Fitting an antibody Fv to Gordonia SRP19

The surface our antibody covers on SRP19 from Gordonia has two parts: a helical patch of hydrophobic and acidic side chains, and neighbouring loops that display a phenylalanine among charged residues. Every structure and binding effect here comes from prediction rather than measurement.

Here is the target: MIPAYRSSMFTFTRYDPVVLEDLNKKAKKAGLHVADAKKRDLYSIRKVKNGKLVAKNVDADEALRVIKQYK

And here is the starting Fv: VH: QVQLVQSGAEVKKPGASVKVSCKASGYIFRWFYIHWVRQAPGQGLEWMGRINTYTGETKYAPRLQDRVTMTRDTSTSTVYMELSSLRSEDTAVYYCARAGSRSGLDYWGQGTTVTVSS VL: DVVMTQSPLSLPVTLGQPASISCKSSQSLLDSDGDSLLHWFQQRPGQSPRRLIYKASTRSSGVPDRFSGSGSGTDFTLKISRVEAEDVGVYYCMQNIQEPLTFGQGTRLEIK

Here is the predicted structure of the unmutated complex.
Amino acid sequence: MIPAYRSSMFTFTRYDPVVLEDLNKKAKKAGLHVADAKKRDLYSIRKVKNGKLVAKNVDADEALRVIKQYK
Amino acid sequence: QVQLVQSGAEVKKPGASVKVSCKASGYIFRWFYIHWVRQAPGQGLEWMGRINTYTGETKYAPRLQDRVTMTRDTSTSTVYMELSSLRSEDTAVYYCARAGSRSGLDYWGQGTTVTVSS
Amino acid sequence: DVVMTQSPLSLPVTLGQPASISCKSSQSLLDSDGDSLLHWFQQRPGQSPRRLIYKASTRSSGVPDRFSGSGSGTDFTLKISRVEAEDVGVYYCMQNIQEPLTFGQGTRLEIK
Repeated sequence: MIPAYRSSMFTFTRYDPVVLEDLNKKAKKAGLHVADAKKRDLYSIRKVKNGKLVAKNVDADEALRVIKQYK
Repeated sequence: QVQLVQSGAEVKKPGASVKVSCKASGYIFRWFYIHWVRQAPGQGLEWMGRINTYTGETKYAPRLQDRVTMTRDTSTSTVYMELSSLRSEDTAVYYCARAGSRSGLDYWGQGTTVTVSS
Repeated sequence: DVVMTQSPLSLPVTLGQPASISCKSSQSLLDSDGDSLLHWFQQRPGQSPRRLIYKASTRSSGVPDRFSGSGSGTDFTLKISRVEAEDVGVYYCMQNIQEPLTFGQGTRLEIK
């Protein structure tokens, strides 16, 4: 298990594994996959089918918007 | 639309307690901390503390640590801030604010005026 | 605690002229990703604070482009290129590199 505990070490601005888990639950329904970007609390979104990038370096709010509008 | 709606104004006597609510909507409640910030009349902004809405874990400003309690109710997407042993210097507008990811306090409630007078 | 020092504390400005507000921190606000965790807020009379700029230089959605932020590490500036009547209010900088979160004292902008 990769520890969520990395995010709890640094800041009170929230990154939490629950965000990534929740995003991926929604993304799966749209044929998308969400991964952590290089900077904390940013994400990348790719098509499951071919790995093609849909969004790069987006925050949690934007990631959710992209997933909900993707179809 | 992200929205934080706070409970109404309070008038209290010294020594009493006050409990202010902050109802969140328009986003996934458990993703973001809620912070409380107060502002005495004519003064600047003072951070009071914050709560992890997912776990309930809290951190309080040292000056207020013995008197402040923050809680949340995930079923109603509501955070509460309770300040006990009120003094006249606790007269202020109390704000809740959402902590954006690495982007500070991105959305603020409308404020709740608490007046402590004899 | 990180001490945030704003200057000036009072800033009378003629309509249409530029304004500049300084914020200095007692220690670096640079995080491990290279972003400065310094944010600017506007509080109009009788209103809640509103975030203007986050991470030193990124403008919040809906904020006019006459507002800009610059600086890194410990020295930061908020600029308004041409002050309008609606810009009257108090401006605060805030850091969230560590708890407790701390604000500058505020800069009161007035039209003279």

Numbering runs sequentially along each chain. Antibody residues carry HC or LC, for heavy or light chain, and unmarked residues belong to the target. Each round begins from the best design so far, the parent.

1. We begin with HC p.Arg102Tyr, replacing a CDR-H3 arginine that sits near the like charge of Arg40. Predicted affinity is lower, so the parent stays. Tyrosine rests against Arg40, but HC His35 and LC Asn96 lose contact with Phe12, which may outweigh any relief from repulsion.

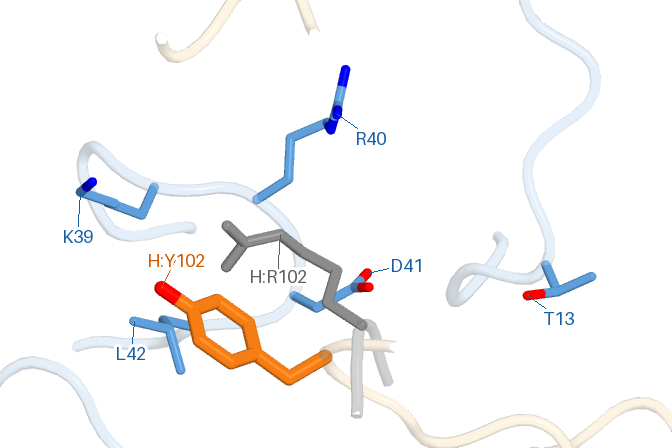
HC p.Arg102Tyr beside Arg40 and Asp41, with the old side chain gray, the new one orange and target residues blue. Dashes in these pictures mark polar contacts in a single prediction; the discussion ignores those that don't recur across predictions.

2. Next, LC p.Asp31Asn neutralizes a CDR-L1 aspartate that forms a salt bridge with Arg40. Predicted affinity is essentially unchanged, and we keep the parent. Asparagine finds no lasting partner, and LC Asp33 also loses its bridge to Arg40. HC Arg102 no longer sits near that positive charge, perhaps compensating.

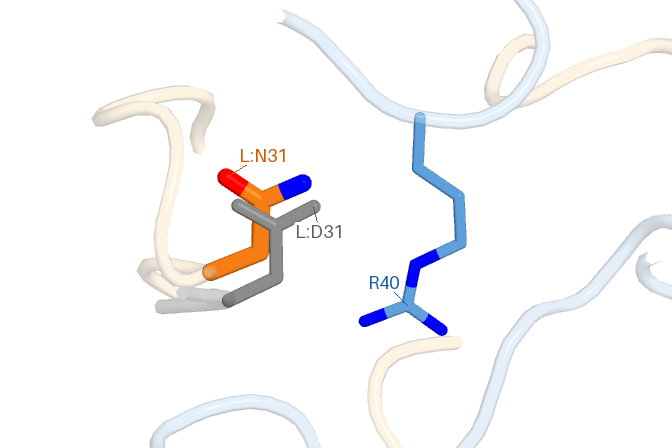
LC p.Asp31Asn beside Arg40.

3. Now take HC p.Arg30Asn/p.Trp31Phe/p.Tyr54Leu, facing the helices. The arginine pairs with Asp22 and, like the tyrosine, touches Val18. The tryptophan lies against Val19, Asp22, Leu23, Ala60 and Leu64 and hydrogen-bonds to Asp22. The combination is predicted to weaken binding greatly and is dropped. No reliable binding arrangement emerges. Losing hydrophobic bulk and both partners of Asp22 is a plausible cause, though we cannot single out one mutation.

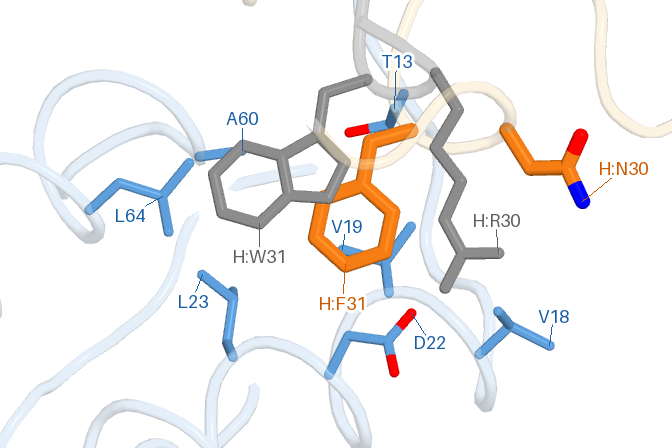
HC p.Arg30Asn/p.Trp31Phe with Val19, Asp22, Leu23 and Leu64.

4. HC p.Ser101Asn changes a CDR-H3 serine resting against Asp41. Predicted affinity is higher, and this becomes the parent. Asparagine keeps that contact and adds a hydrogen bond to the Arg14 backbone, so its longer side chain probably helps link two target loops.

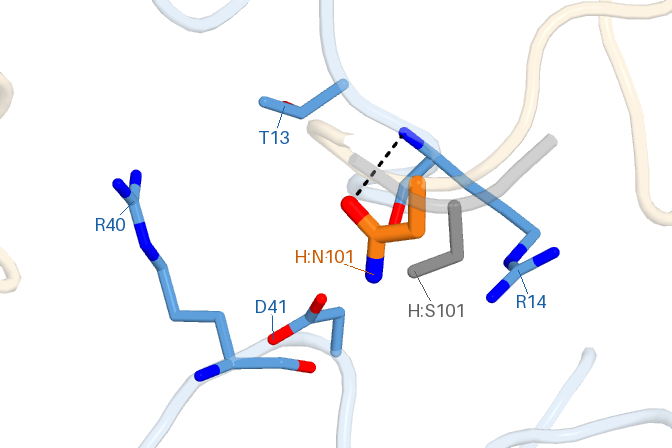
HC p.Ser101Asn with Arg14 and Asp41.

5. This round combines HC p.Gly100Gln/p.Arg102Tyr with LC p.Asp33Arg. The glycine has no stable contact. The arginine now touches Thr13 and pairs with Asp41, close to the positive Lys39 and Arg40, while the aspartate engages both the charge and backbone of Arg40. Predicted affinity is much higher, and all three mutations carry forward. The antibody shifts: HC Gln100 touches Asp41 and hydrogen-bonds to Tyr43, HC Tyr102 lies against Arg14, Arg40 and Asp41, and the backbone of HC residues 101 to 103 bonds to Asp41. LC Arg33 reaches the backbones of Ala37 and Lys38, despite nearby Arg40. The tyrosine from round 1 may suit these new surroundings better, but the gain belongs to the set.

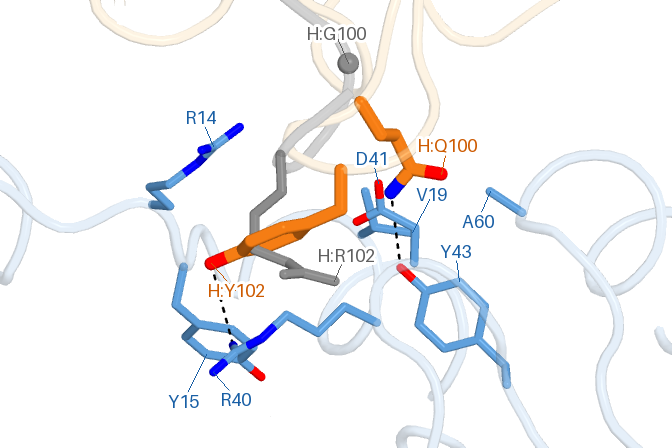
HC p.Gly100Gln/p.Arg102Tyr with Arg14, Arg40, Asp41 and Tyr43.

6. In CDR-L1, LC p.Ser32Asp replaces a serine hydrogen-bonded to Arg40. This is predicted to strengthen binding, and we adopt it. Aspartate forms a salt bridge with Arg40 and touches Phe12. HC Tyr102 and LC Ile97 also gain contact with Phe12, although the tyrosine gives up a hydrogen bond to Arg40. Charge pairing and fuller packing probably both contribute.

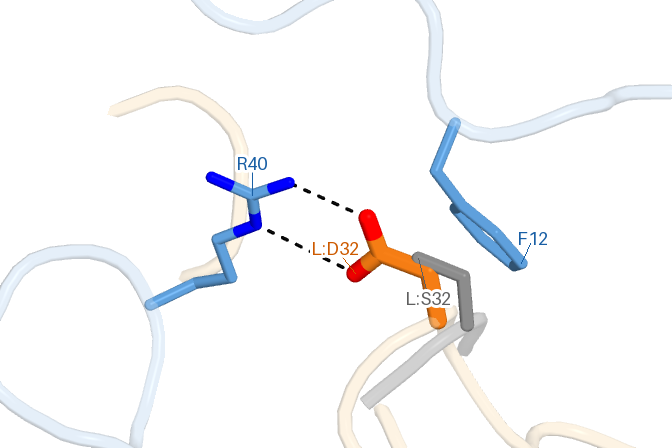
LC p.Ser32Asp with Phe12 and Arg40, the old binder overlaid on the new pose.

7. What about HC p.Tyr102Asn? The tyrosine currently touches Phe12, Arg14, Arg40 and Asp41. Predicted affinity is far lower, and the parent stands. Asparagine keeps the backbone bond to Asp41 and bonds to the Phe12 backbone, but the ring's packing disappears and HC Asn101 releases Arg14. New polar contacts apparently cannot replace that broad surface.

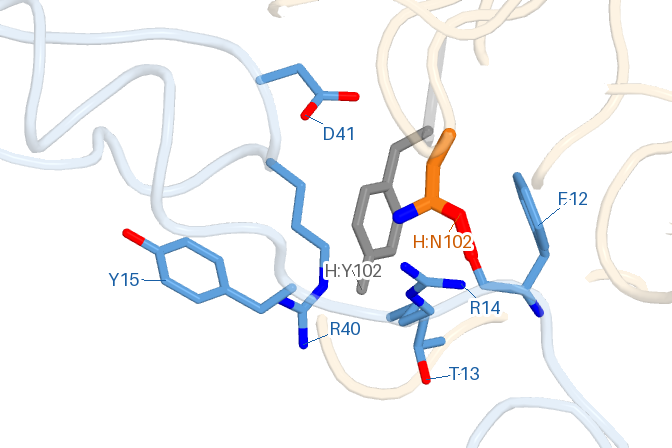
HC p.Tyr102Asn among Phe12, Arg14, Arg40 and Asp41.

8. Here HC p.Arg98Val/p.Asn101Gln accompanies LC p.Ile97Asp. The arginine pairs with Asp61, the asparagine bonds to Arg14 and Asp41, and the isoleucine touches Phe12 while its backbone bonds to Arg14. Together they are predicted to weaken binding sharply, so none is kept. The antibody cannot be placed with confidence. A deleted salt bridge, a longer amide and a charge beside Phe12 could each contribute.

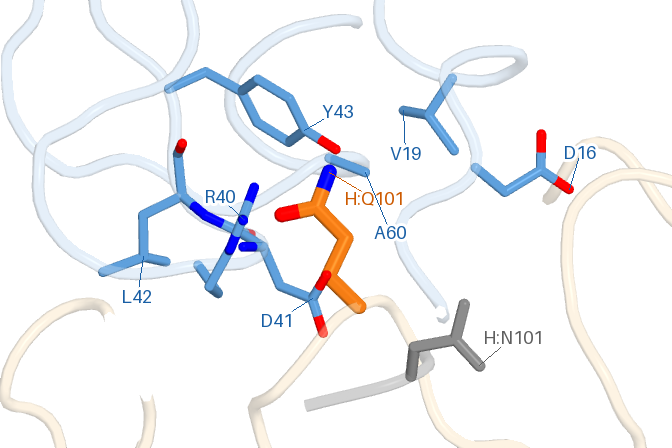
HC p.Asn101Gln near Arg40 and Asp41, the variant overlaid on the parent's pose.

9. Next comes HC p.Tyr102Asp with LC p.Asp32Glu/p.Ile97Leu. All three original residues touch Phe12, and the first two also engage Arg40. Predicted affinity is lower, leaving the parent in place. Both new acids pair with Arg40, but HC Asp102 sits near the negative Asp41, and of the three only leucine even grazes Phe12. Salt bridges seem not to repay the lost packing.

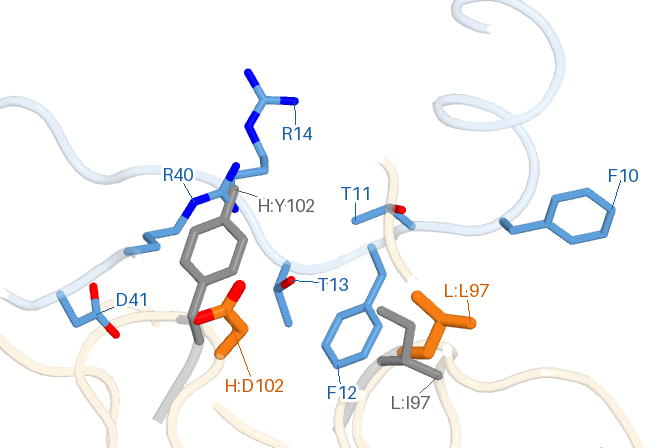
HC p.Tyr102Asp and LC p.Ile97Leu with Phe12, Arg40 and Asp41.

10. HC p.Tyr102Arg restores the starting residue where the ring meets Phe12, Arg14, Arg40 and Asp41. Much lower predicted affinity follows, and tyrosine stays. Arginine retains the backbone bond to Asp41 but presses against the like-charged Arg40, and contacts with Arg14 thin out. Compare round 1: the preference has reversed, presumably because the intervening mutations have reseated this loop.

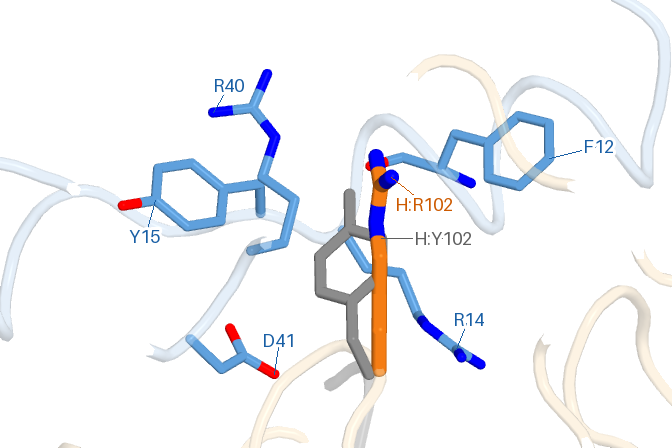
HC p.Tyr102Arg with Arg14, Arg40 and Asp41.

11. LC p.Leu37Tyr enlarges a CDR-L1 residue that only brushes Arg14. The mutation is predicted to weaken binding and is set aside. Tyrosine hardly reaches Arg40, while LC Arg33 loses its bond to Ala37 and LC Asp35 its bridge to Lys39. The added bulk may unsettle its neighbours.

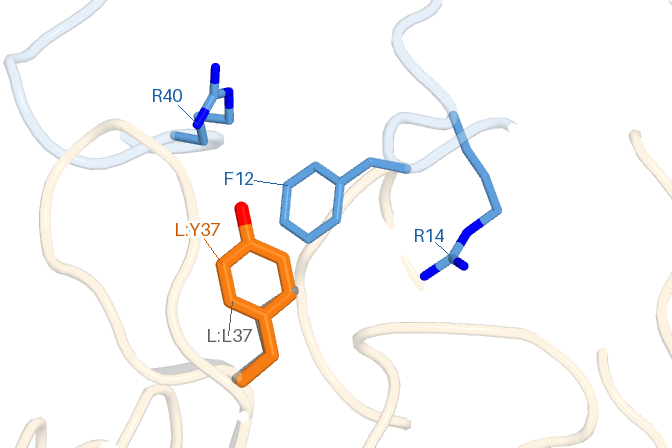
LC p.Leu37Tyr near Phe12, Arg14 and Arg40.

12. Now consider HC p.Tyr102Pro with LC p.Arg33Tyr/p.Tyr54Gln. These replace the ring between Arg14 and Arg40, the arginine bonded to Ala37 and Lys38, and a framework tyrosine skimming Leu42. Predicted affinity is far lower, so we return to the parent. In a shifted complex, proline touches Arg40 and Asp41, the new tyrosine touches Arg40, and glutamine has no consistent partner. Bonds to Arg14 and Tyr43 vanish. Proline, lacking a backbone NH, could disrupt the CDR-H3 network, but its effect is not isolated.

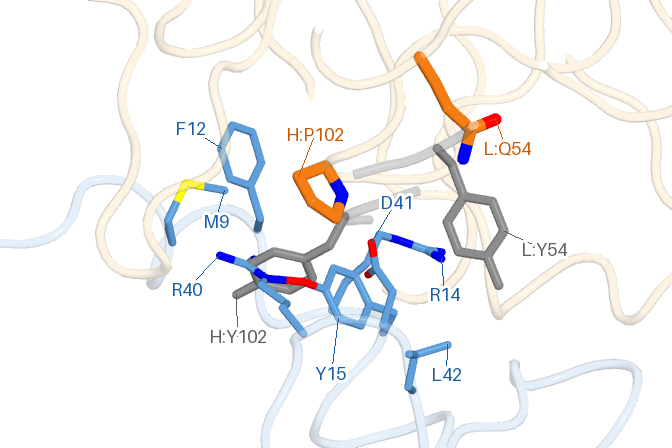
HC p.Tyr102Pro and LC p.Tyr54Gln with Arg40, Asp41 and Leu42.

13. In CDR-L3, LC p.Ile97Met alters a residue that touches Phe12 and bonds through its backbone to Arg14. Predicted affinity is about level, and isoleucine remains. Methionine preserves the backbone bond, yet both it and HC Tyr102 lose contact with Phe12. The contacts do not explain why this costs so little.

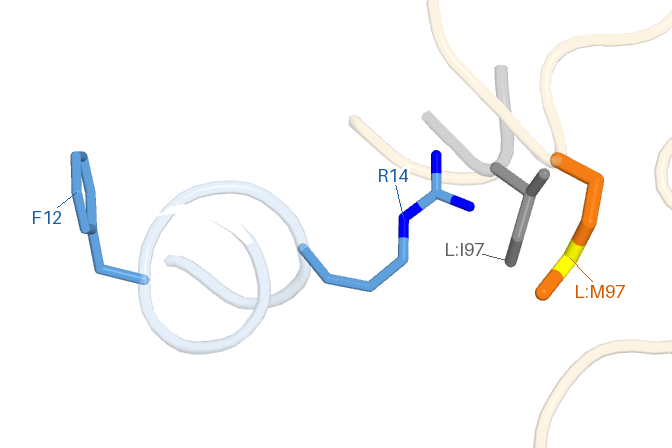
LC p.Ile97Met beside Phe12 and Arg14.

14. We turn to HC p.Trp31Lys/p.Gln100Asn with LC p.Asp35Tyr. Tryptophan covers the helical patch, glutamine contacts Asp41 and Tyr43, and aspartate pairs with Lys39. This set is predicted to weaken binding severely and is discarded. There is no dependable model of its contacts. As in round 3, losing the tryptophan's broad hydrophobic face is a reasonable suspect, but again it changes in company.

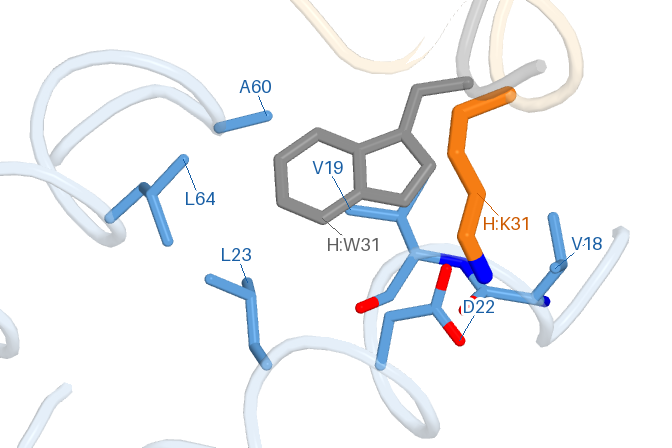
HC p.Trp31Lys with Val19, Asp22, Leu23 and Leu64, the variant overlaid on the parent's pose.

15. HC p.Tyr54Leu now joins LC p.Arg33Gln/p.Ile97Glu. The tyrosine touches Val18, the arginine bonds to Ala37 and Lys38, and the isoleucine lies against Phe12. Predicted affinity is much lower, and the parent holds. Leucine still meets Val18, but glutamine only touches Arg40, and glutamate keeps just the backbone bond to Arg14. LC Asp35 also loses its bridge to Lys39. That points tentatively to the LC mutations.

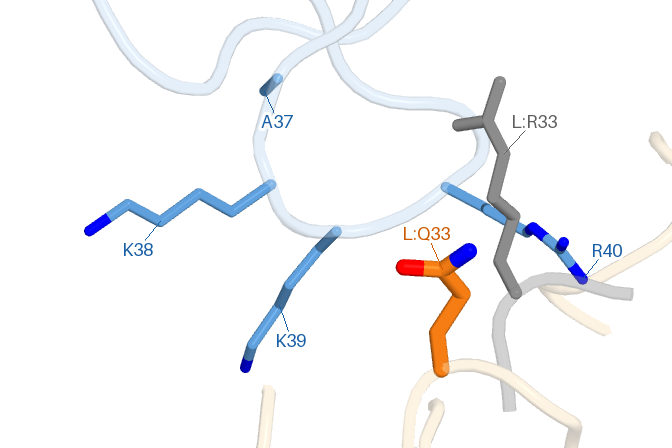
LC p.Arg33Gln with Ala37, Lys38, Lys39 and Arg40.

16. Take HC p.Gln100Phe/p.Tyr102Asn with LC p.Asp32Ser. The glutamine bonds to Tyr43, while the tyrosine and aspartate both contact Phe12 and Arg40. These mutations are predicted to weaken binding greatly and are not retained. The antibody repositions, with phenylalanine against Val19, Asp41, Tyr43 and Ala60. Asparagine scarcely meets Asp41, and serine has no stable partner. Rounds 6 and 7 suggest those two changes are costly, leaving phenylalanine's own effect unknown.

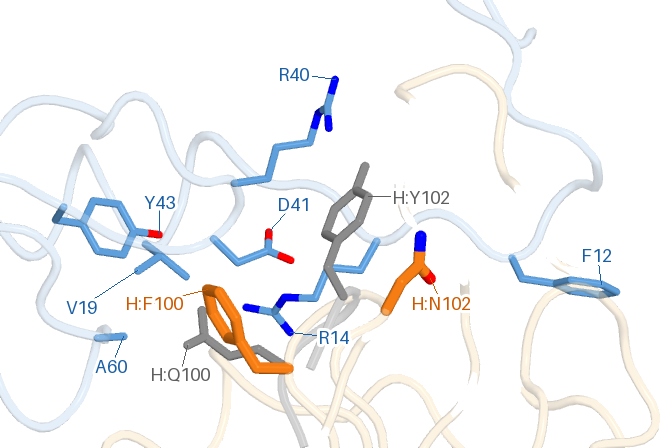
HC p.Gln100Phe/p.Tyr102Asn with Val19, Asp41, Tyr43 and Ala60.

The best design overall is the one from round 6, with far higher predicted affinity than the start. It carries HC p.Gly100Gln/p.Ser101Asn/p.Arg102Tyr and LC p.Ser32Asp/p.Asp33Arg, and its interface is modelled with confidence.

Here is its sequence: VH: QVQLVQSGAEVKKPGASVKVSCKASGYIFRWFYIHWVRQAPGQGLEWMGRINTYTGETKYAPRLQDRVTMTRDTSTSTVYMELSSLRSEDTAVYYCARAQNYSGLDYWGQGTTVTVSS VL: DVVMTQSPLSLPVTLGQPASISCKSSQSLLDDRGDSLLHWFQQRPGQSPRRLIYKASTRSSGVPDRFSGSGSGTDFTLKISRVEAEDVGVYYCMQNIQEPLTFGQGTRLEIK

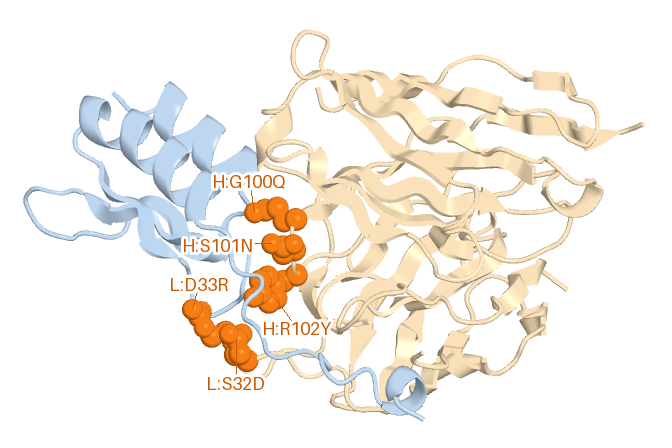
The final complex, with the target pale blue, the binder pale orange and side chains that differ from the start as orange spheres.

So what does this target want? On the helices, the predictions favor keeping a large aromatic, HC Trp31, with HC Arg30 and HC Arg98 pairing with Asp22 and Asp61, although none is tested alone. At the loops, they favor amides at HC positions 100 and 101, reaching Tyr43 and the Arg14 backbone, followed by tyrosine at HC position 102, whose advantage appears only alongside the other retained mutations. Around these, they favor acidic LC Asp32 and LC Asp35 facing Arg40 and Lys39, the long LC Arg33 reaching the target backbone, and an uncharged, hydrophobic residue at LC position 97 near Phe12. They argue against tyrosine at LC position 37, against stripping the helical contacts, and against trading the settled ring of HC Tyr102 for a small polar or charged side chain.